Side-chain choices in a minibinder for ribonuclease VapC

The chemical problem at this site on ribonuclease VapC, from Hyphomicrobiales, is a mixed surface. Its helices present leucine, valine and phenylalanine side chains, while the adjoining loops carry charged groups and backbone atoms that need water or another polar partner. A binder has to accommodate both. Every structure and outcome below is computed, and none has been tested at the bench.

Target sequence: MIGVDTNVLVRFLVEDDPKQNALARDFFSERSAEDPAFVSAIVLAETVWVLRRNLKLPLATVCDLIQNLVAADRLVVEFTEELDALLSQNTPQSDIADYLIAWSAKRAGCKAAVTFDRTSAEAIPGMELLA

Starting minibinder, 64 residues: MSEPELLLRLAKLVLNPKSIEAYEELIRMLKKIAEEHPEYREKAEELEKMAKEALEKFKKRIAQ

Computed backbone of the complex, before any changes:
């Protein structure tokens, strides 16, 4: 299993540079269920930021992209089970990166994660408003 | 880069999903691109054909 950084994944999806796109394409073509690429929560959060802020894609489109990544047999996405549960019903009310923060804190044994974002504190189990 | 172009590149990455439901969602996405974006119709239809063929192979594998 081989981890990818954000640029490998994002350049495959959005970059038109023939050399880097060909390298990323070859890398992903060599991945399989037996030797998958690992997409960490950090890479996922950065990918979401690029798609939402730089490319101005609708949240629903970005959520659909994440669901496809989670479903692919050649990829292992960090927090797959949590992402499946979050995205299976409705478009989330808060930023996906904030969910990844809360899940990472819970996995580390934190009793809570604190935020200045009232929407995230209200929407995300384990997040609390820092007031 | 446009949203349909991004989605077509995504389809190449995720062409072999883990479930029948995921295959059907991928095929629906590709059909929608072909219908809504004539400039990408040929590429979207090519990927749709590939996804349908992969789905049939997947069904045979899980039946064995």
């Amino acid at each position: 299993m081989i981890g990818v950084d954000t640029n490998v994944l994002v350049r495959f999806l959005v970059e038109d540079d023939p050399k880097q796109n060909a390298l990323a394409r070859d890398f992903f073509s060599e991945r399989s269920a037996e030797d998958p690429a690992f997409v960490s929560a950090i890479v996922l959060a950065e990918t979401v930021w690029v798609l939402r802020r730089n490319l101005k894609l609708p949240l629903a489109t970005v959520c659909d992209l994440i669901q496809n990544l989670v479903a692919a047999d050649r990829l292992v996405v960090e927090f797959t089970e949590e992402l499946d549960a979050l995205l299976s019903q409705n478009t989330p009310q808060s930023d996906i990166a904030d969910y990844l923060i809360a899940w990472s804190a819970k996995r580390a044994g934190c009793k809570a994660a604190v935020t200045f974002d009232r929407t995230s504190a209200e929407a995300i189990p384990g997040m609390e408003l820092l007031a | 880069m446009s949203e349909p172009e991004l989605l077509l590149r995504l389809a190449k990455l995720v062409l072999n999903p883990k479930s029948i439901e995921a295959y059907e969602e991928l095929i629906r996405m590709l059909k929608k691109i072909a219908e809504e974006h004539p400039e990408y119709r040929e590429k979207a239809e090519e990927l749709e054909k590939m996804a349908k063929e992969a789905l049939e192979k997947f069904k045979k594998r899980i039946a064995q």

The starting binder meets the target mainly through its first helix. Binder Leu6, Leu10, Leu13 and Val14 lie against largely nonpolar surface, and binder Arg9 reaches target Glu15 and Asp16. In the loop that follows, binder Asn16 and Lys18 form backbone hydrogen bonds with target Asp73 and Ala71, respectively. Each variant is made from, and compared with, the best design so far, called the incumbent.

1. Hypothetically, would N16H make this binder worse or better at binding the target? Prediction: Far worse. In the binder's loop, Asn16 makes a backbone-to-backbone hydrogen bond with target Asp73. With histidine there, the binder cannot be placed reliably on the target, so there are no new contacts to explain the loss. The starting design remains the incumbent.

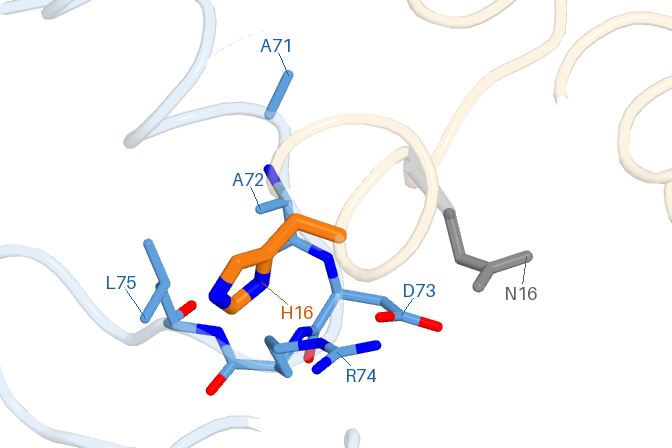
N16H laid onto the earlier design's pose, with the old side chain in gray, the new one in orange, and target residues Ala71 through Leu75 in blue. Here and below, any dashes link polar atoms that lie close in one sampled model; only those that persist from model to model count as bonds in the text.

2. What verdict would you give E25R for binding the target? Prediction: Highly favourable; binding goes up sharply. Glu25, on the binder's second helix, has no lasting contact with the target, whereas arginine rests against target Gln67. Binder Leu6 meanwhile loses its packing against target Leu13. The longer side chain may help by bringing the second helix into the interface, though the charge reversal could also matter. E25R is carried forward.

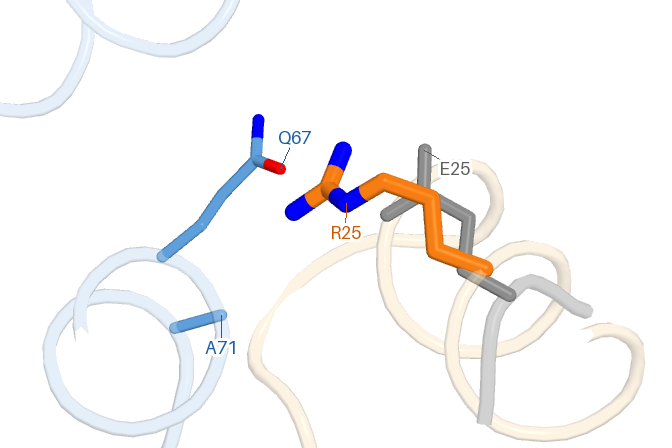
E25R with target Gln67 and Ala71.

3. Which bin does K18I belong in: stronger binder, weaker binder, or no change? Prediction: Weaker binder. Lys18 of the binder's loop lies along target Ala71, Ala72 and Asp73 and hydrogen-bonds to the backbone of Leu75. Isoleucine keeps the backbone bond to Ala71 but loses Ala72 and Leu75, and binder Pro17 slips off Ala71. A short, branched side chain probably cannot replace lysine's reach and polar tip, even with a new salt bridge between binder Arg9 and target Glu15. Lys18 stays.

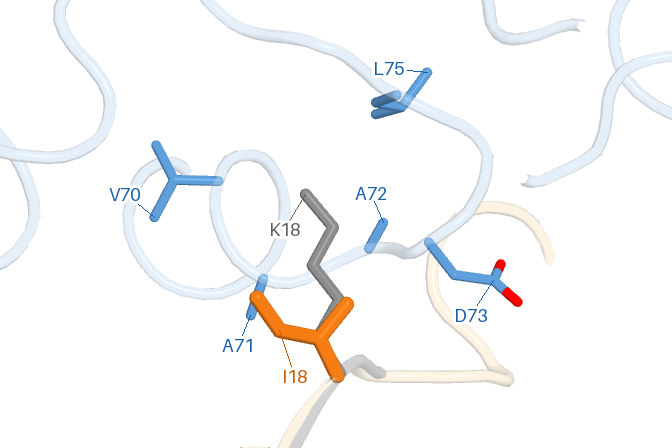
K18I beside target Ala71, Ala72, Asp73 and Leu75.

4. With E25R in place, would N16H make binding worse or better? Prediction: Better. Binder His16 makes the same backbone hydrogen bond to target Asp73 as asparagine does, so the contacts do not explain the gain. The background differs from that of variant 1 only by E25R, which suggests that the effect of this loop mutation depends on support elsewhere. The incumbent now carries E25R and N16H.

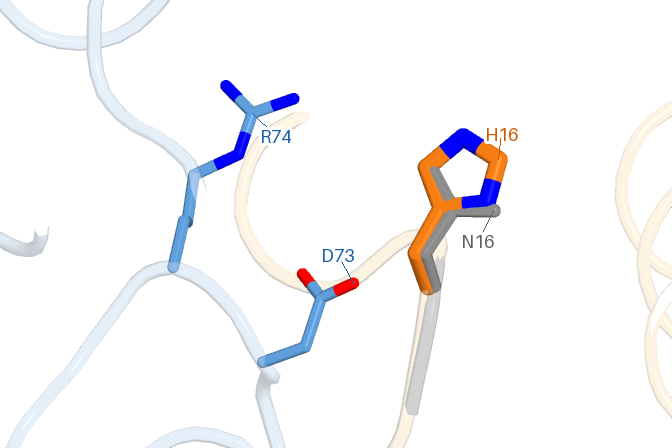
N16H next to target Asp73 and Arg74.

5. What is your verdict on R9V? Prediction: Highly unfavourable; binding drops steeply. In the incumbent, Arg9 of the first helix leans on target Leu13, while the valine variant finds no dependable binding arrangement. Valine is much shorter, uncharged and less suited to a helix, and any of these could contribute. Arg9 is kept.

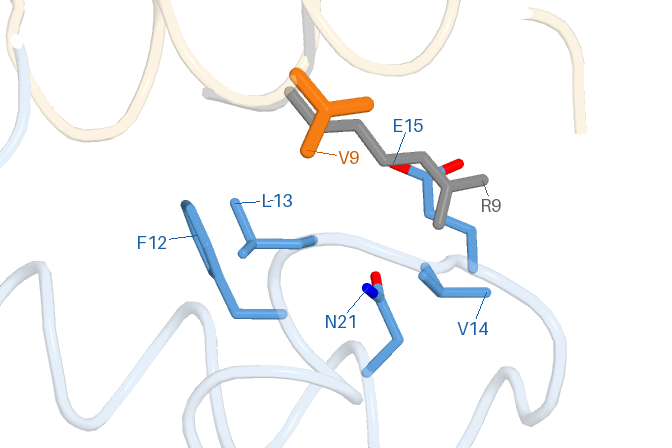
R9V with target Phe12, Leu13, Val14 and Glu15.

6. Would you sort R9A under stronger binder, weaker binder, or no change? Prediction: Weaker binder. Alanine still touches target Leu13, as binder Arg9 does, and it suits a helix well. Those two properties therefore seem insufficient, which points to arginine's length or its charged end as the missing feature. The incumbent is unchanged.

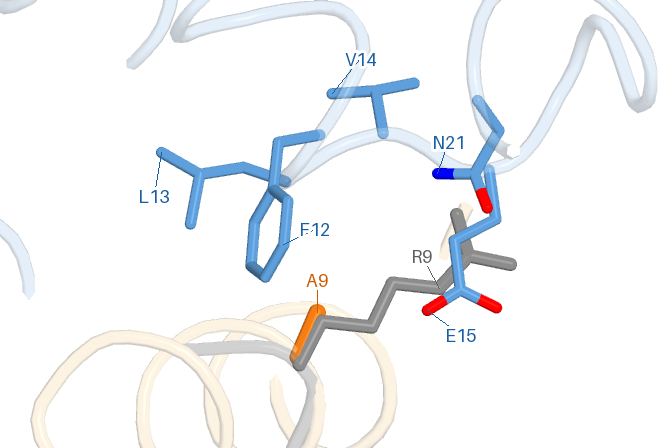
R9A near target Phe12, Leu13, Glu15 and Asn21.

7. Would L6Y leave this binder worse or better at binding the target? Prediction: Far worse. Leu6, on the binder's first helix, only grazes a nonpolar patch made of target Leu13, Val14, Leu51, Leu55, Leu57 and Leu65. Tyrosine presses against Val14, Leu55 and Leu57, and binder Glu3 and Leu7 gain contacts too. The added packing does not explain the loss; perhaps the large ring fits awkwardly, or its hydroxyl lacks a partner in these oily surroundings. The mutation is dropped.

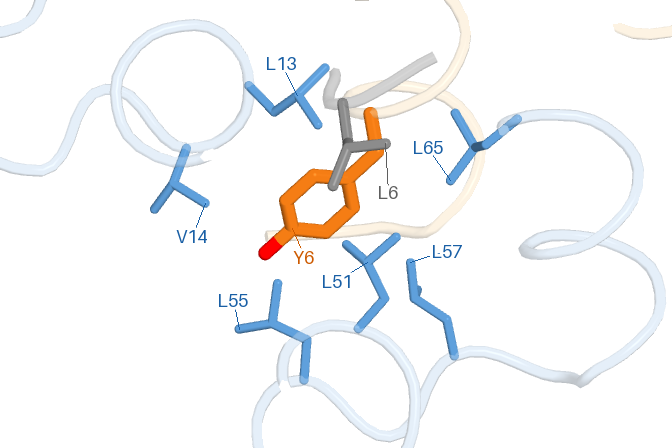
L6Y among target Val14, Leu51, Leu55 and Leu57.

8. How would you judge V14R for binding the target? Prediction: Highly unfavourable; binding falls a long way. Binder Val14, near the end of the first helix, nestles against target Asn68, Leu69 and Ala72. No trustworthy complex emerges with arginine, plausibly because a long, charged side chain cannot occupy a space suited to a compact nonpolar one. The binder keeps Val14.

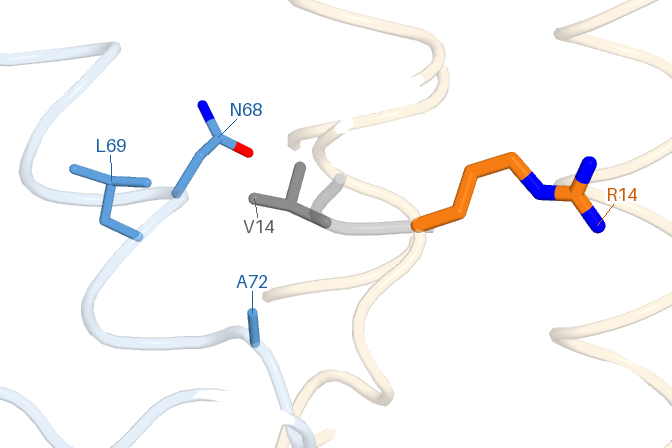
V14R laid onto the earlier design's pose, with target Asn68, Leu69 and Ala72.

9. Where does L6I go: stronger binder, weaker binder, or no change? Prediction: Stronger binder. Where binder Leu6 only brushes the nonpolar patch, isoleucine settles against target Val14. Binder Leu7 also gains contact with target Thr61, and binder Arg9 with target Phe12. Leucine and isoleucine are isomers, so the benefit likely comes from shape, with the branch nearer the backbone fitting this surface more closely. L6I joins E25R and N16H in the incumbent.

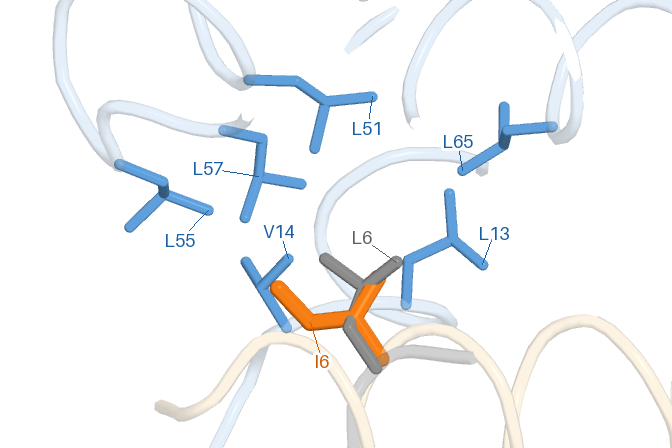
L6I with target Leu13, Val14, Leu55, Leu57 and Leu65.

10. Hypothetically, would K12E worsen or improve binding? Prediction: Neither; it stays about the same. Binder Lys12, on the first helix, has no consistent target partner. Glutamate forms a salt bridge with the target's own Arg25, but that residue also ends up close to the like charge of binder Arg9. Attraction and repulsion may roughly cancel. The incumbent retains Lys12.

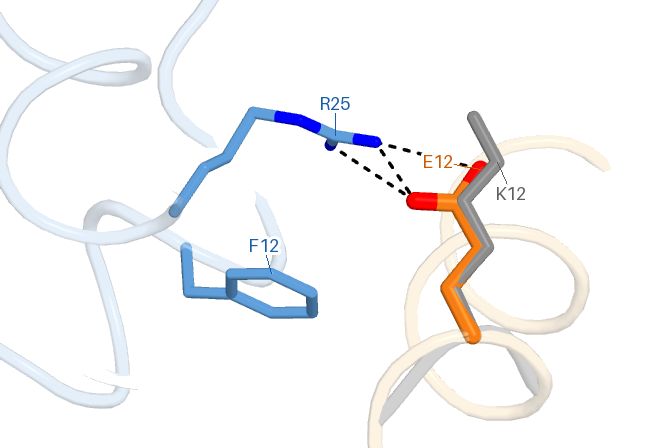
K12E with target Phe12 and Arg25.

11. What verdict does K18Y earn? Prediction: Unfavourable; binding goes down. Tyrosine preserves the backbone hydrogen bond and packing that binder Lys18 has with target Ala71, but gives up Ala72 and Asp73. A new hydrogen bond from the backbone of binder Leu13 to target Arg74 apparently does not compensate. As with isoleucine, the likely lesson is that flexible, positive lysine follows this acidic target loop better. Lys18 stays.

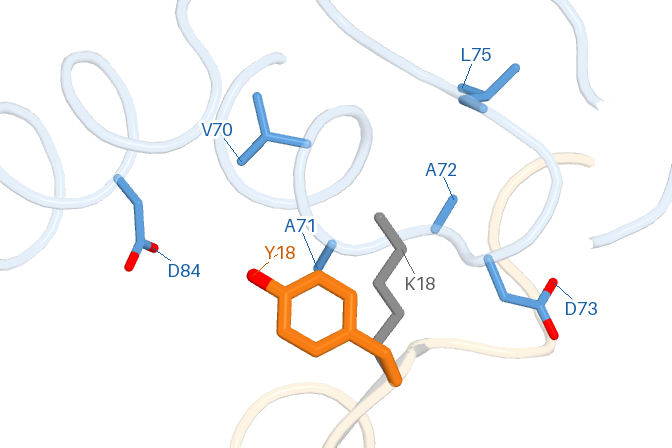
K18Y alongside target Ala71, Ala72, Asp73 and Asp84.

12. Is R9L a case of stronger binder, weaker binder, or no change? Prediction: Much weaker binder. In the current incumbent, Arg9 lies against target Phe12 and Leu13 and hydrogen-bonds to the backbone of Phe12 and Glu15. Leucine touches Leu13 and Glu15, but its side chain cannot donate hydrogen bonds, and binder Ile6 comes away from target Val14. Taken with valine and alanine, this suggests that hydrocarbon alone cannot stand in for arginine's guanidinium group. Arg9 remains.

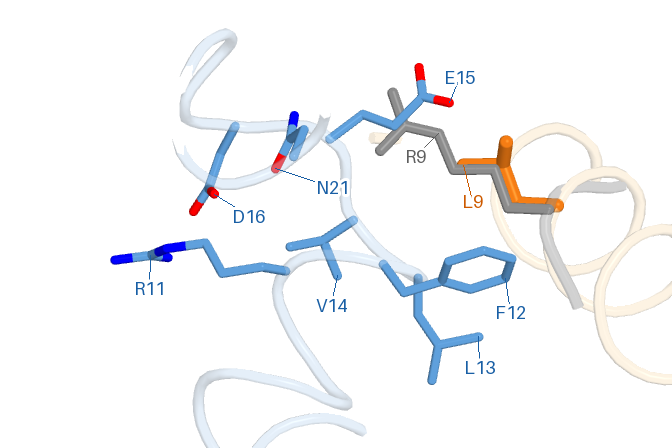
R9L with target residues Arg11 through Asp16, and Asn21.

13. Would A11S make the binder worse or better at holding the target? Prediction: Neither better nor worse. Position 11 is on the binder's first helix, but neither alanine nor serine makes a persistent target contact. Adding a small hydroxyl away from the contact surface seems to matter little. The incumbent keeps Ala11.

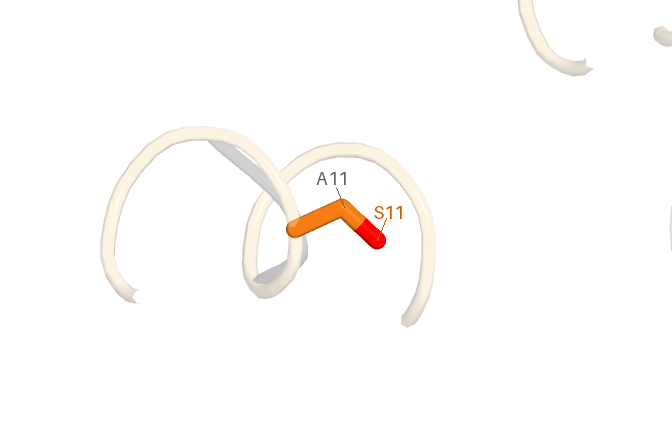
A11S, with no target residue close enough to be drawn.

14. What verdict would you give H16K? Prediction: Unfavourable; binding decreases. Lysine retains the backbone hydrogen bond between binder His16 and target Asp73, and adds packing and a salt bridge with that aspartate. Next door, however, binder Pro17 loses contact with target Ala71. The loop may be seated less well, and an ion pair that competes with water need not repay that cost. His16 is retained.

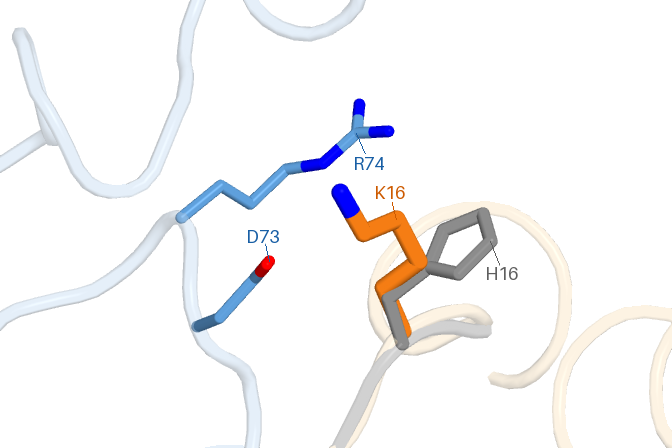
H16K beside target Asp73 and Arg74.

15. Which bin takes L7H: stronger binder, weaker binder, or no change? Prediction: Much weaker binder. Leu7, on the binder's first helix, rests on target Thr61, whereas histidine meets target Leu65. Some contacts appear elsewhere, but binder Glu3, Arg9 and Val14 lose their packing against target Leu57, Phe12 and Leu69, respectively. Such scattered changes suggest that the polar ring alters how the whole helix sits. Leu7 stays.

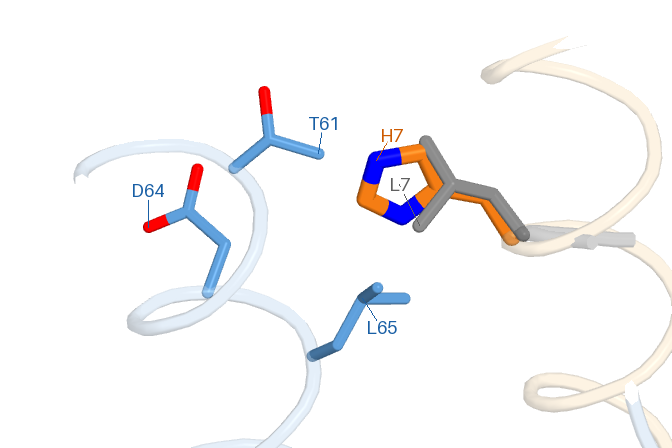
L7H with target Thr61, Asp64 and Leu65.

16. Hypothetically, would V14N make binding worse or better? Prediction: Far worse. Binder Val14 fits against target Asn68, Leu69 and Ala72. Asparagine hydrogen-bonds to Asn68 and to the backbone of Asn68 and Ala72, but keeps the packing only with Ala72. An amide must give up bonds to water to make these new ones, so they probably do not replace the lost nonpolar fit, a reading that also agrees with V14R. The incumbent stands.

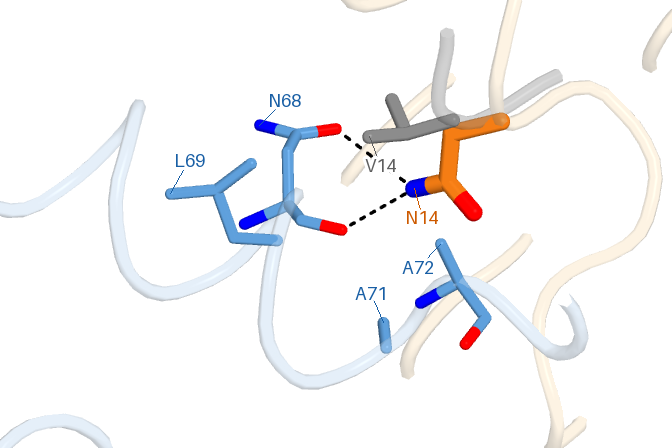
V14N among target Asn68, Leu69, Ala71 and Ala72.

17. How would you rate I6N for binding the target? Prediction: Highly unfavourable; binding drops sharply. Binder Ile6 sits against target Val14, and with asparagine the binder's position on the target becomes uncertain. The probable cause is a polar amide facing leucine and valine side chains that offer it no hydrogen bonds. Ile6 is kept.

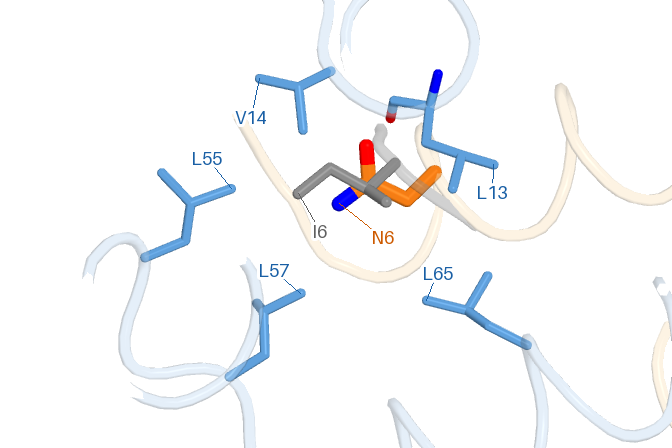
I6N near target Leu13, Val14, Leu55 and Leu57.

18. Does L10V sort as stronger binder, weaker binder, or no change? Prediction: Much weaker binder. From the middle of the first helix, binder Leu10 spans target Leu13, Leu65 and Leu69. Valine, one carbon shorter, no longer reaches Leu69. Binder Ile6 also loses target Val14, and binder Arg9, though now touching target Glu15, loses its hydrogen bond to that residue's backbone and its packing with Phe12. A small shortfall at the centre appears to unsettle the neighbours. Leu10 remains.

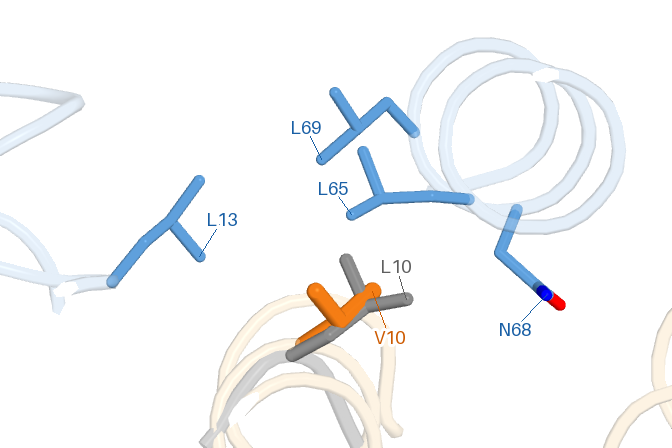
L10V with target Leu13, Leu65, Asn68 and Leu69.

19. Would L13F make this binder worse or better at binding the target? Prediction: Far worse. Leu13 of the binder's first helix tucks among target Phe12, Phe28 and Leu75. Phenylalanine keeps Phe12 but trades the other two for target Arg25, and binder Glu3, Ile6 and Arg9 each lose a packing partner, despite some new contacts along the helix. The rigid ring seems unable to fit where leucine does, even with aromatic neighbours. The mutation is not kept.

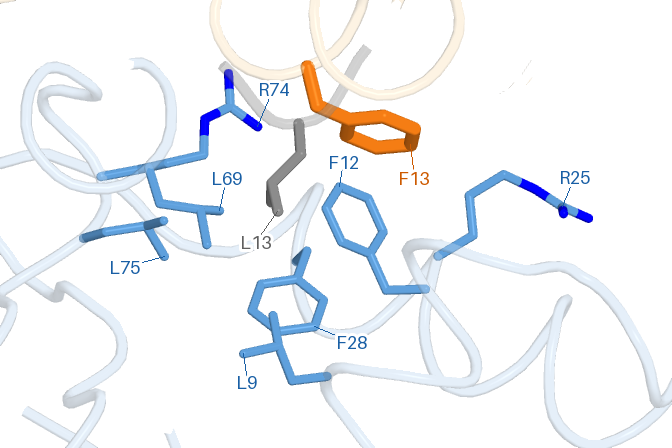
L13F with target Phe12, Arg25, Phe28 and Leu75.

The best design overall is variant 9, which carries L6I, N16H and E25R. It is predicted to bind far better than the starting design, and its interface is modelled with confidence.

Final sequence: MSEPEILLRLAKLVLHPKSIEAYERLIRMLKKIAEEHPEYREKAEELEKMAKEALEKFKKRIAQ

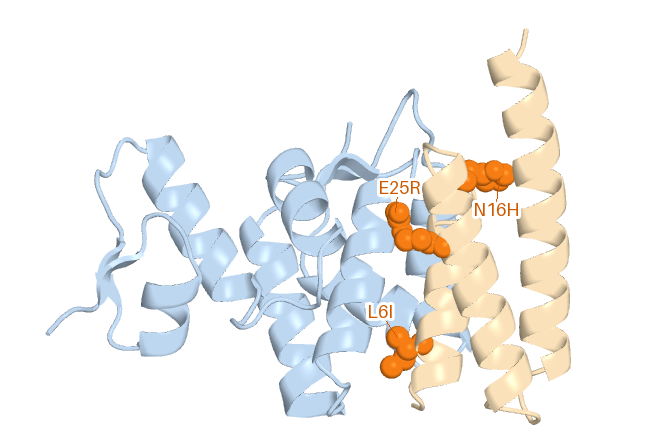
The whole final complex, with the target in pale blue, the binder in pale orange, and the side chains that differ from the start as orange spheres.

For this target, the predictions favour a first helix with closely fitted aliphatic side chains. Binder Ile6 meets target Val14, Leu7 meets Thr61, and Leu10 spans target Leu13, Leu65 and Leu69. Binder Leu13 sits among target Phe12, Phe28 and Leu75, and binder Val14 against target Asn68, Leu69 and Ala72.

Around that core, they favour long, positive side chains: binder Arg9 to hydrogen-bond with the target backbone, Lys18 to lie along the target loop from Ala71 to Asp73, and binder Arg25 to reach target Gln67. Histidine is preferred at binder position 16, but only in the background with E25R. Positions 11 and 12 tolerate the one mutation tried at each.

The changes to avoid, by these predictions, are aromatic rings at binder positions 6 and 13, polar or charged groups at 6, 7 and 14, a shorter side chain at 10, and hydrophobic replacements at 9 and 18. An extra hydrogen bond or salt bridge is not expected to help here when it costs existing packing.